A minibinder on the tyrosine-rich face of a putative Se/S carrier protein

The surface covered by the binder was built around a helix bearing exposed tyrosines, with polar side chains and accessible backbone at one end and glutamates and an arginine toward the other. It belonged to a putative Se/S carrier protein-like domain-containing protein from Clostridiaceae. All structures and outcomes described here were computed from a structural model and, although plausible, remain untested by experiment.

The target sequence was: MQYEEQYIFVFASNYHGYYIEELLKRHNIKCTLRKAPRAVGKSCNTAIYISEKDLEKAVGLIKQGKTTYQGLYKISIAADHTTEYVKINM

The starting design, an 89-residue minibinder, was: GEEESEEAVRRALRVFRRLLDRDPSLREMLIEVARRGGEAEMERVAQGFFIDADEDYVPAAARRVFRLARGGKRMSDAEFRRRLEALLQ

In silico complex, binder last:
């Protein structure tokens, strides 16, 4: 939940995000739902944060559920200590 | 309660109807949540719909939709929509 959750899925709507949050929890994937950071989301976008160890399983479950995320991002810390979001194509 | 008047319930049911028209995946999502979810999961997912629609949450409307969705696996899309329309009467 802390720095371990360095990947975020961005969803267009709250009901998609809440649905996926519950799906991941049922499969024992620890995740945190928050408003998307402004750097990667538009107003009202919802983000789900997960850790790298769960990334592949989470992507598979989301695709099986026929729910599409708008984007997947890795959170990284730049040399000047600012937060960066790197888009991941999976 | 009194805060869940029939007018408020009908207004909220129209939210679900609008969302069903826009999102082809919503019917299956409602069915899955209604079959596997407990009260907390159903309530949380329903709250997302109302936030997305910029409407006040109406628990009675959500309960009616999920009660319909619990039988929805045995329905066609057209039958599901027909029954939703009947709830608006």
């Amino acid at each position: 939940m802390q720095y371990e959750e360095q990947y975020i899925f961005v969803f267009a709507s709250n009901y998609h995000g809440y649905y996926i949050e519950e799906l991941l929890k049922r499969h024992n994937i620890k995740c945190t739902l928050r408003k998307a950071p402004r750097a990667v989301g538009k107003s009202c976008n919802t983000a789900i944060y997960i850790s790298e160890k769960d990334l592949e399983k989470a992507v598979g479950l989301i695709k099986q559920g026929k729910t599409t995320y708008q984007g997947l991002y890795k959170i990284s810390i730049a040399a000047d200590h600012t937060t960066e979001y790197v888009k991941i194509n999976m | 309660g009194e805060e869940e008047s029939e007018e408020a319930v009908r207004r909220a049911l129209r939210v679900f109807r609008r969302l069903l028209d826009r999102d082809p995946s919503l019917r299956e999502m409602l069915i899955e949540v209604a079959r596997r979810g407990g009260e907390a999961e159903m309530e949380r997912v329903a709250q997302g719909f109302f936030i997305d629609a910029d409407e006040d949450y109406v628990p009675a409307a959500a309960r009616r939709v999920f009660r319909l969705a619990r039988g929805g696996k045995r329905m066609s899309d057209a039958e599901f929509r027909r029954r939703l329309e009947a709830l608006l009467q």

Binder residues L19, L26, M29 and F49 surrounded target Y15, while binder M29, E32, V33 and V45 lay against target Y19. Polar and charged contacts flanked this patch. Each candidate was made from, and compared with, the best design so far, called the parent.

The first candidate, D52I, ranked far lower than the starting design. In binder helix 3, D52 had rested on target S13 and N14, hydrogen bonding to the N14 side chain and the backbone of N14 and Y15. An isoleucine side chain cannot form such bonds, which probably explains why the candidate could not be placed reliably on the target.

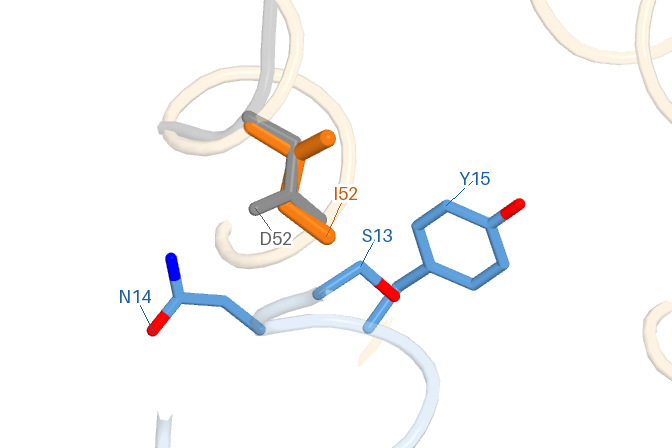
D52I is laid onto the parent's pose beside target S13, N14 and Y15, with the old side chain gray, the new one orange and target residues blue. These views use one predicted model apiece and draw its polar contacts as dashes; only those that persist from model to model count as bonds in the text.

R36Q/D52M was predicted to be strongly deleterious. Glutamine removed a positive charge from binder helix 2 near target R26, but methionine gave up the hydrogen bonding of D52, and no dependable binding mode emerged. The loss of aspartate was the likelier cause, although R36Q was not tested alone.

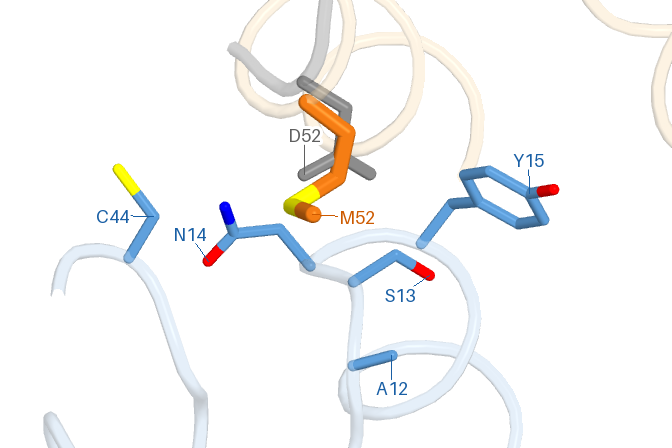
D52M is superimposed on the parent's pose near target S13, N14 and Y15.

The calculation heavily disfavored M29L/F49N. Binder M29, in helix 2, had spanned target Y15 and Y19, and F49, in helix 3, had leaned on Y15. A shorter, branched residue and a small amide may have covered these rings poorly, but the complex was too uncertain to divide the blame.

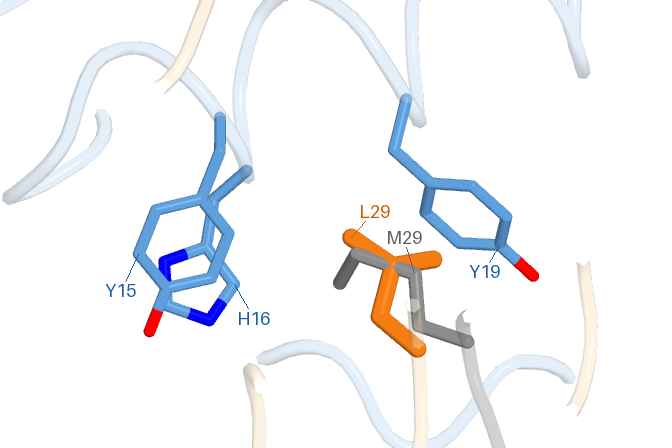
M29L is overlaid on the parent's pose with target Y15, H16 and Y19.

F49Y was predicted to bind much more weakly. It added only a hydroxyl to the ring touching target Y15, yet the binder lost its well-defined position. The site may have lacked room for that group or a partner to repay its removal from water.

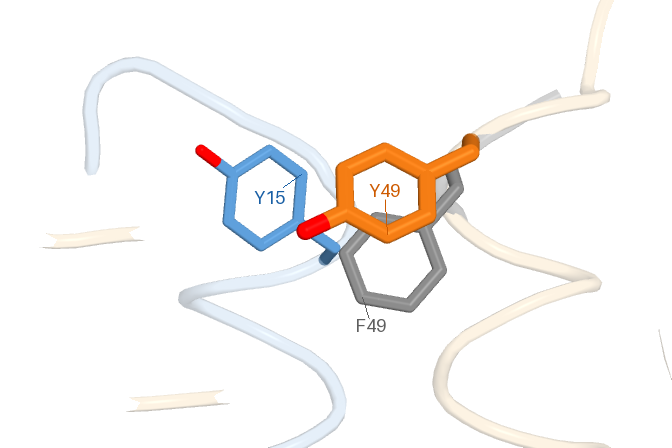
F49Y is laid onto the parent's pose next to target Y15.

With E32D, the modelled interface improved greatly. The shorter acid in binder helix 2 kept the contact and hydrogen bond with target Y19 and added a salt bridge to target R26, against which binder E41 now also rested. Aspartate apparently held its carboxylate where it could serve both partners. This candidate became the parent.

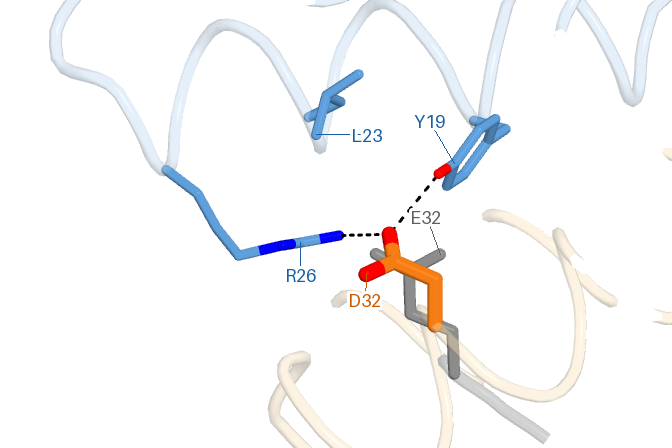
E32D is shown with target Y19, L23 and R26.

D23Y/E41R ranked far below the new parent. Binder D23, in a loop, had hydrogen bonded to target Y15 and H16, while E41, in helix 3, had paired with target R26 despite lying near the like-charged E22. Losing either acid could have mattered, and the candidate's placement was too doubtful to say which did.

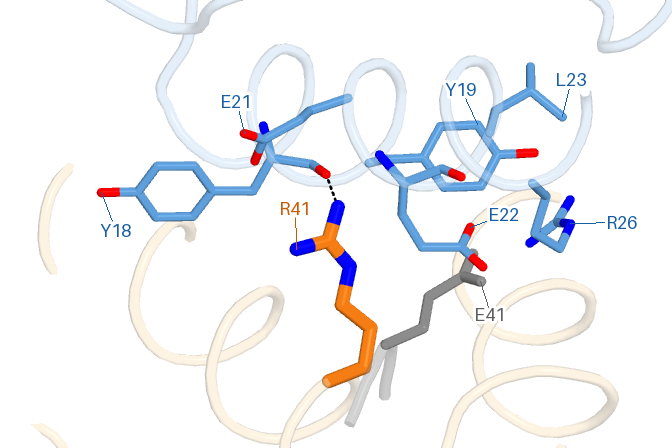
E41R is shown among target Y19, E21, E22 and R26.

V45M was predicted to be neutral, and the parent was retained. This helix 3 position exchanged contact with target Y19 for contact with Y15. Elsewhere, binder E41 lost its hold on target R26, and binder I51 left target Y18. The gain and the losses seem to have balanced.

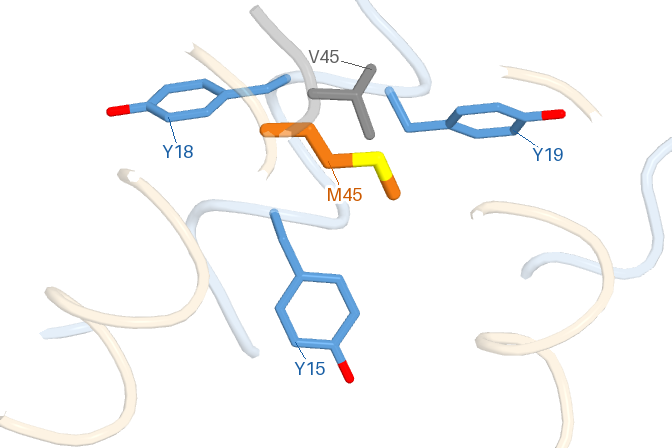
V45M is shown beside target Y15, Y18 and Y19.

V45F/F49L was favored by the calculation. Binder F45 reached both target Y15 and Y19, where valine had met only Y19, and the smaller L49 still touched Y15. Binder M29 gained target T67, although L19 slipped off Y15 and E41 parted from R26. Moving the aromatic ring one turn along helix 3 plausibly gave a better fit, and both changes were carried forward.

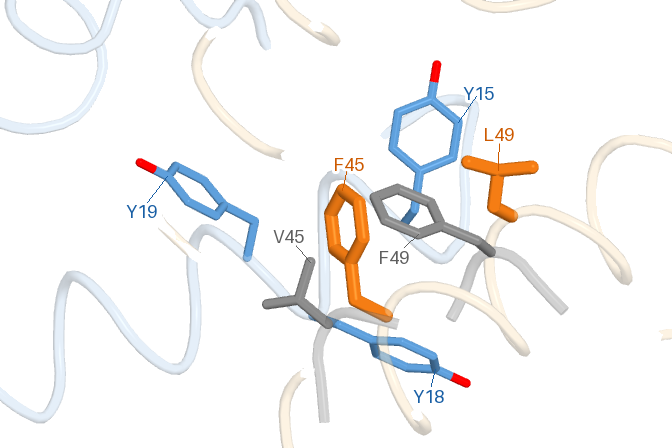
V45F/F49L is shown with target Y15, Y18 and Y19.

The modelled interface deteriorated with R44Y/G48S, both in helix 3. Binder R44 had lain against target Y18 and formed a salt bridge with E21, whereas tyrosine found no lasting contact. Serine pressed against target N14, Y15 and Y18, which glycine had only grazed. That added contact either crowded the site or failed to offset the lost arginine.

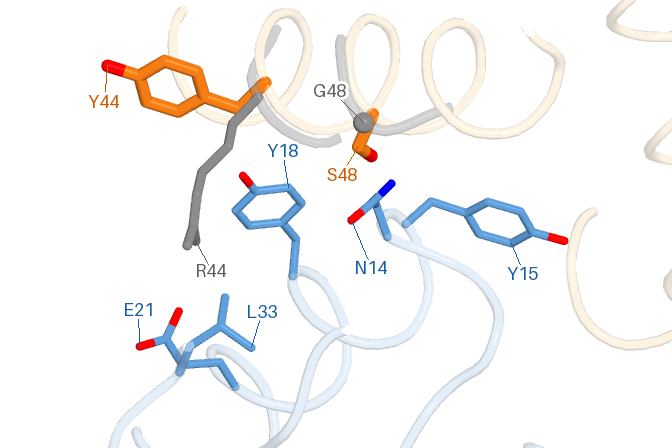
R44Y/G48S is shown near target N14, Y15, Y18 and E21.

For D23T, much weaker binding was predicted. The loop aspartate had hydrogen bonded to target Y15 and H16, and with threonine no trustworthy arrangement was found. A neutral, branched side chain was apparently a poor substitute for a carboxylate there.

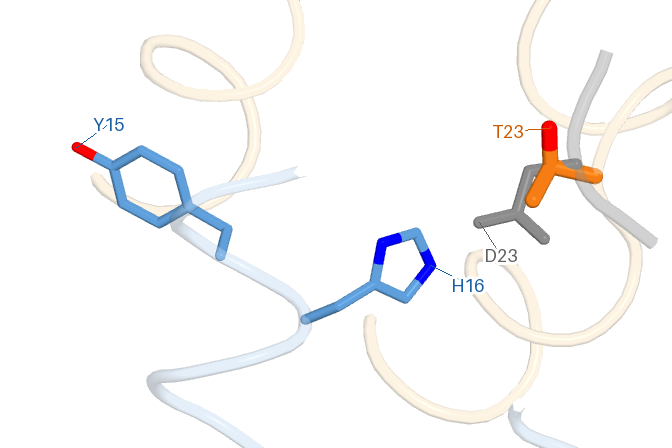
D23T is shown beside target Y15 and H16.

R36A/R44K ranked lower than the parent. Binder A36 still touched target R26, now without charge repulsion, and K44 preserved both the contact with target Y18 and the salt bridge to E21. Binder M29 lost target T67, but otherwise the contacts offered little explanation.

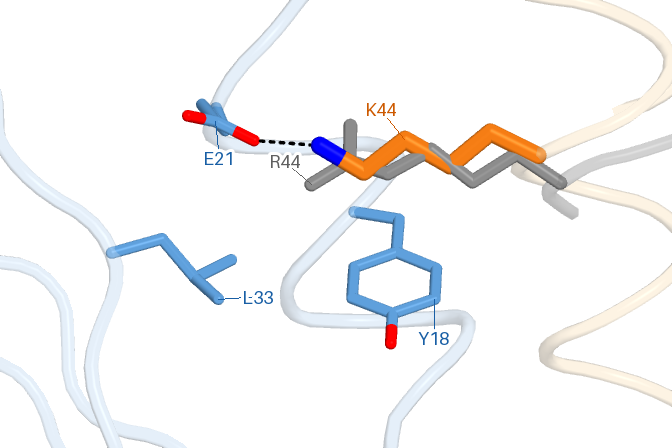
R44K is shown with target Y18 and E21.

M29R was strongly disfavored by the calculation. The binder's methionine had nestled among target Y15, H16, Y19 and T67. Arginine would have brought a charge into that largely aromatic setting, a likely reason why the model could not settle on a complex.

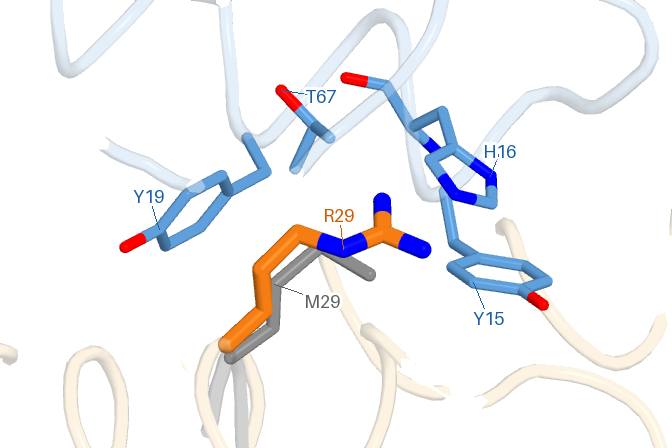
M29R is laid onto the parent's pose among target Y15, H16, Y19 and T67.

L19E/D23E was predicted to bind more tightly. In binder helix 1, L19 had no longer made a steady contact, whereas E19 lay against target Y15 and hydrogen bonded to it. E23 gave up the bonds that D23 had made to Y15 and H16 and merely brushed Y15, and binder D52 lost its packing against that tyrosine. The role of polar partner to Y15 thus appeared to pass from the loop to helix 1. Both changes entered the parent.

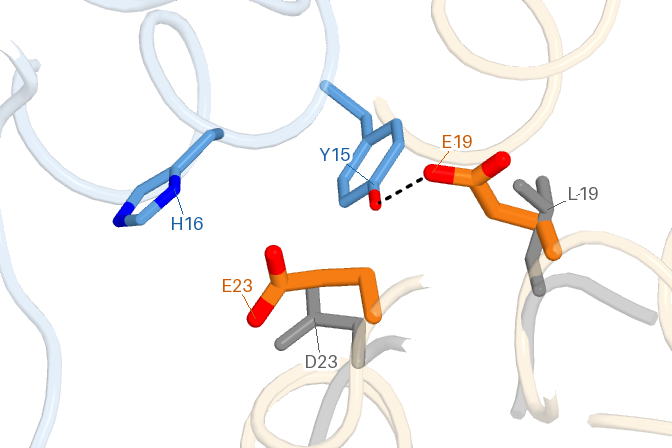
L19E/D23E is shown beside target Y15 and H16.

D32E/E41R made the modelled interface deteriorate sharply. The longer acid at binder position 32 kept the salt bridge to target R26 but lost the hydrogen bond to Y19. Binder R41 and R36 both gained salt bridges to target E22, while R44 lost its own. New charge pairs were therefore no guarantee of a higher rank. The result agreed with the earlier preference for D32, without excluding a cost from R41.

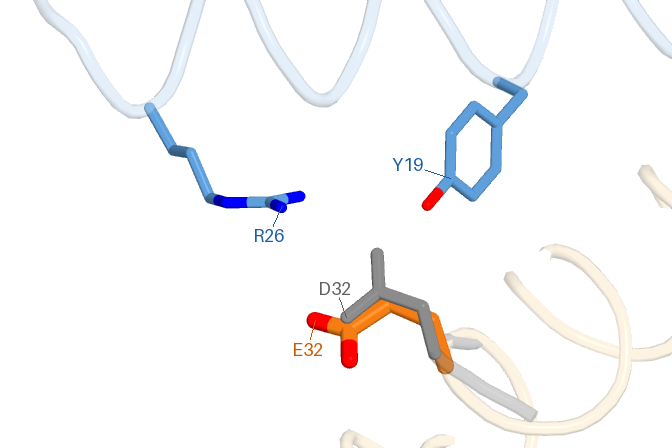
D32E is shown with target Y19 and R26.

E23R ranked far lower. Neither residue at this loop position did more than graze the target, glutamate at Y15 and arginine at A12, Y15 and H16, so direct contacts did not explain the fall. A longer-range preference for negative charge was one possibility.

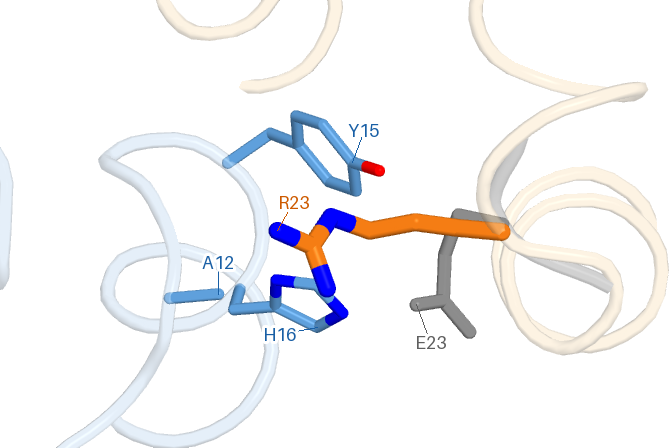
E23R is shown near target A12, Y15 and H16.

E19L was predicted to be highly deleterious. Binder E19 had touched and hydrogen bonded to target Y15, and leucine kept no stable contact. This change isolated the value of E19 in a design carrying E23, probably because the loop no longer supplied an alternative bond to Y15.

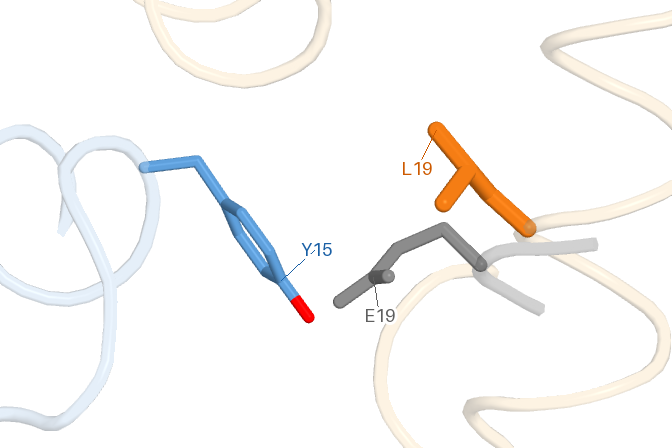
E19L is shown next to target Y15.

The calculation strongly disfavored R36K. Like arginine, lysine in helix 2 lay against the like-charged target R26. Farther away, binder E19 lost its contact and hydrogen bond with target Y15, while binder M29 reached K66 and D52 bonded to S13. The loss at Y15 may have dominated, though how it arose was unclear.

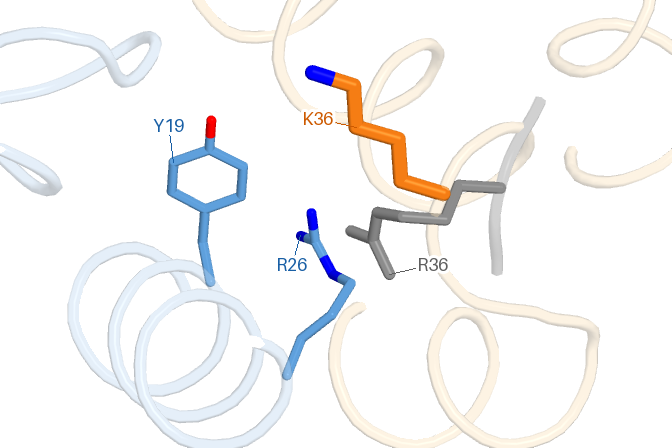
R36K is shown with target Y19 and R26.

E41P was predicted to bind far more weakly. Proline removed the repulsion from target E22 but also the contact with it. Binder R44 lost its salt bridge to E22, and D52 lost its contact with target S13 and its bond to the N14 backbone, although binder S25 gained target T67. Proline may have shifted helix 3 along the target surface.

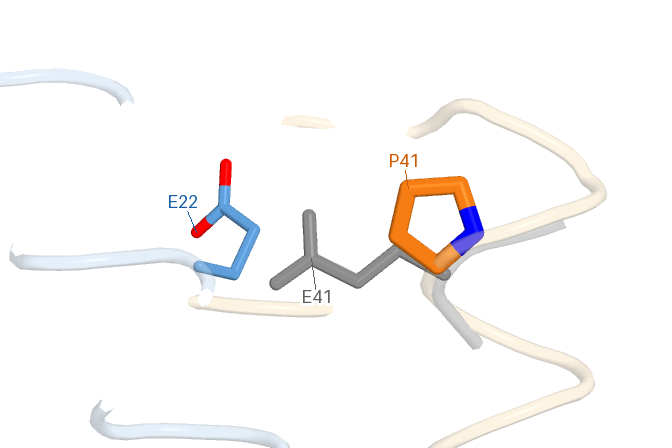
E41P is shown beside target E22.

V33L ranked far beneath the parent. Leucine in binder helix 2 touched target Y19 as valine had, yet R44 and D52 suffered the same losses as with E41P. The extra bulk perhaps pushed the binder out of register with its polar partners.

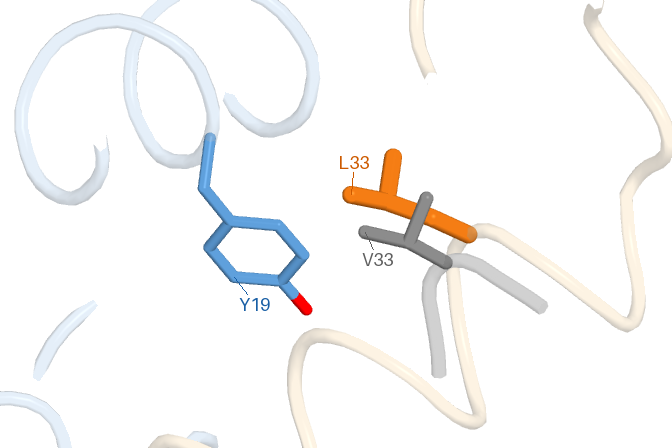
V33L is shown against target Y19.

The best design overall combined L19E/D23E/E32D/V45F/F49L. It ranked far higher than the start, and its interface was predicted with confidence.

Its sequence was: GEEESEEAVRRALRVFRRELDREPSLREMLIDVARRGGEAEMERFAQGLFIDADEDYVPAAARRVFRLARGGKRMSDAEFRRRLEALLQ

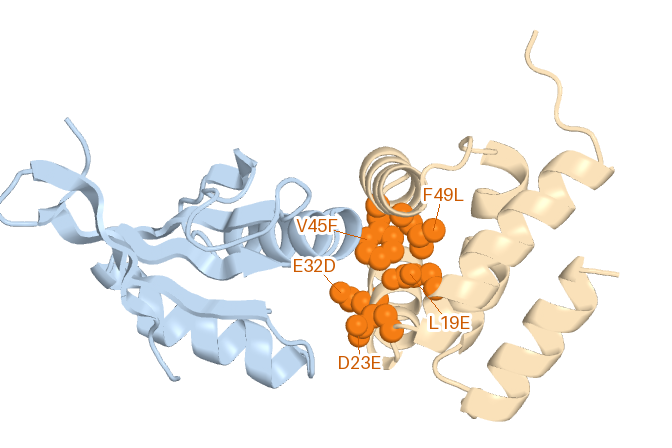
The whole final complex is shown with the target pale blue, the binder pale orange and the side chains that differ from the start as orange spheres.

Against this target, the predictions favored a closely fitted nonpolar cover for Y15 and Y19, supplied by binder L26, M29, V33 and the paired F45 and L49. Around it they favored precisely placed acids: binder D52 for target N14 and the neighboring backbone, binder D32 for target Y19 and R26, and a carboxylate for target Y15, best supplied by binder E19 alongside E23. Binder R44 linked target Y18, E21 and E22, and both candidates that replaced it ranked lower, though each carried a second change.

The predictions argued against nonpolar residues at binder position 52, positive charge at 29, a tyrosine hydroxyl at 49, extra bulk at 33, proline at 41 and loss of the acid at 23. Binder R36 and E41 lay near like charges, yet no candidate that changed either was favored. Even conservative changes moved the ranking greatly, suggesting that side-chain length and shape mattered as much as chemical class on this surface.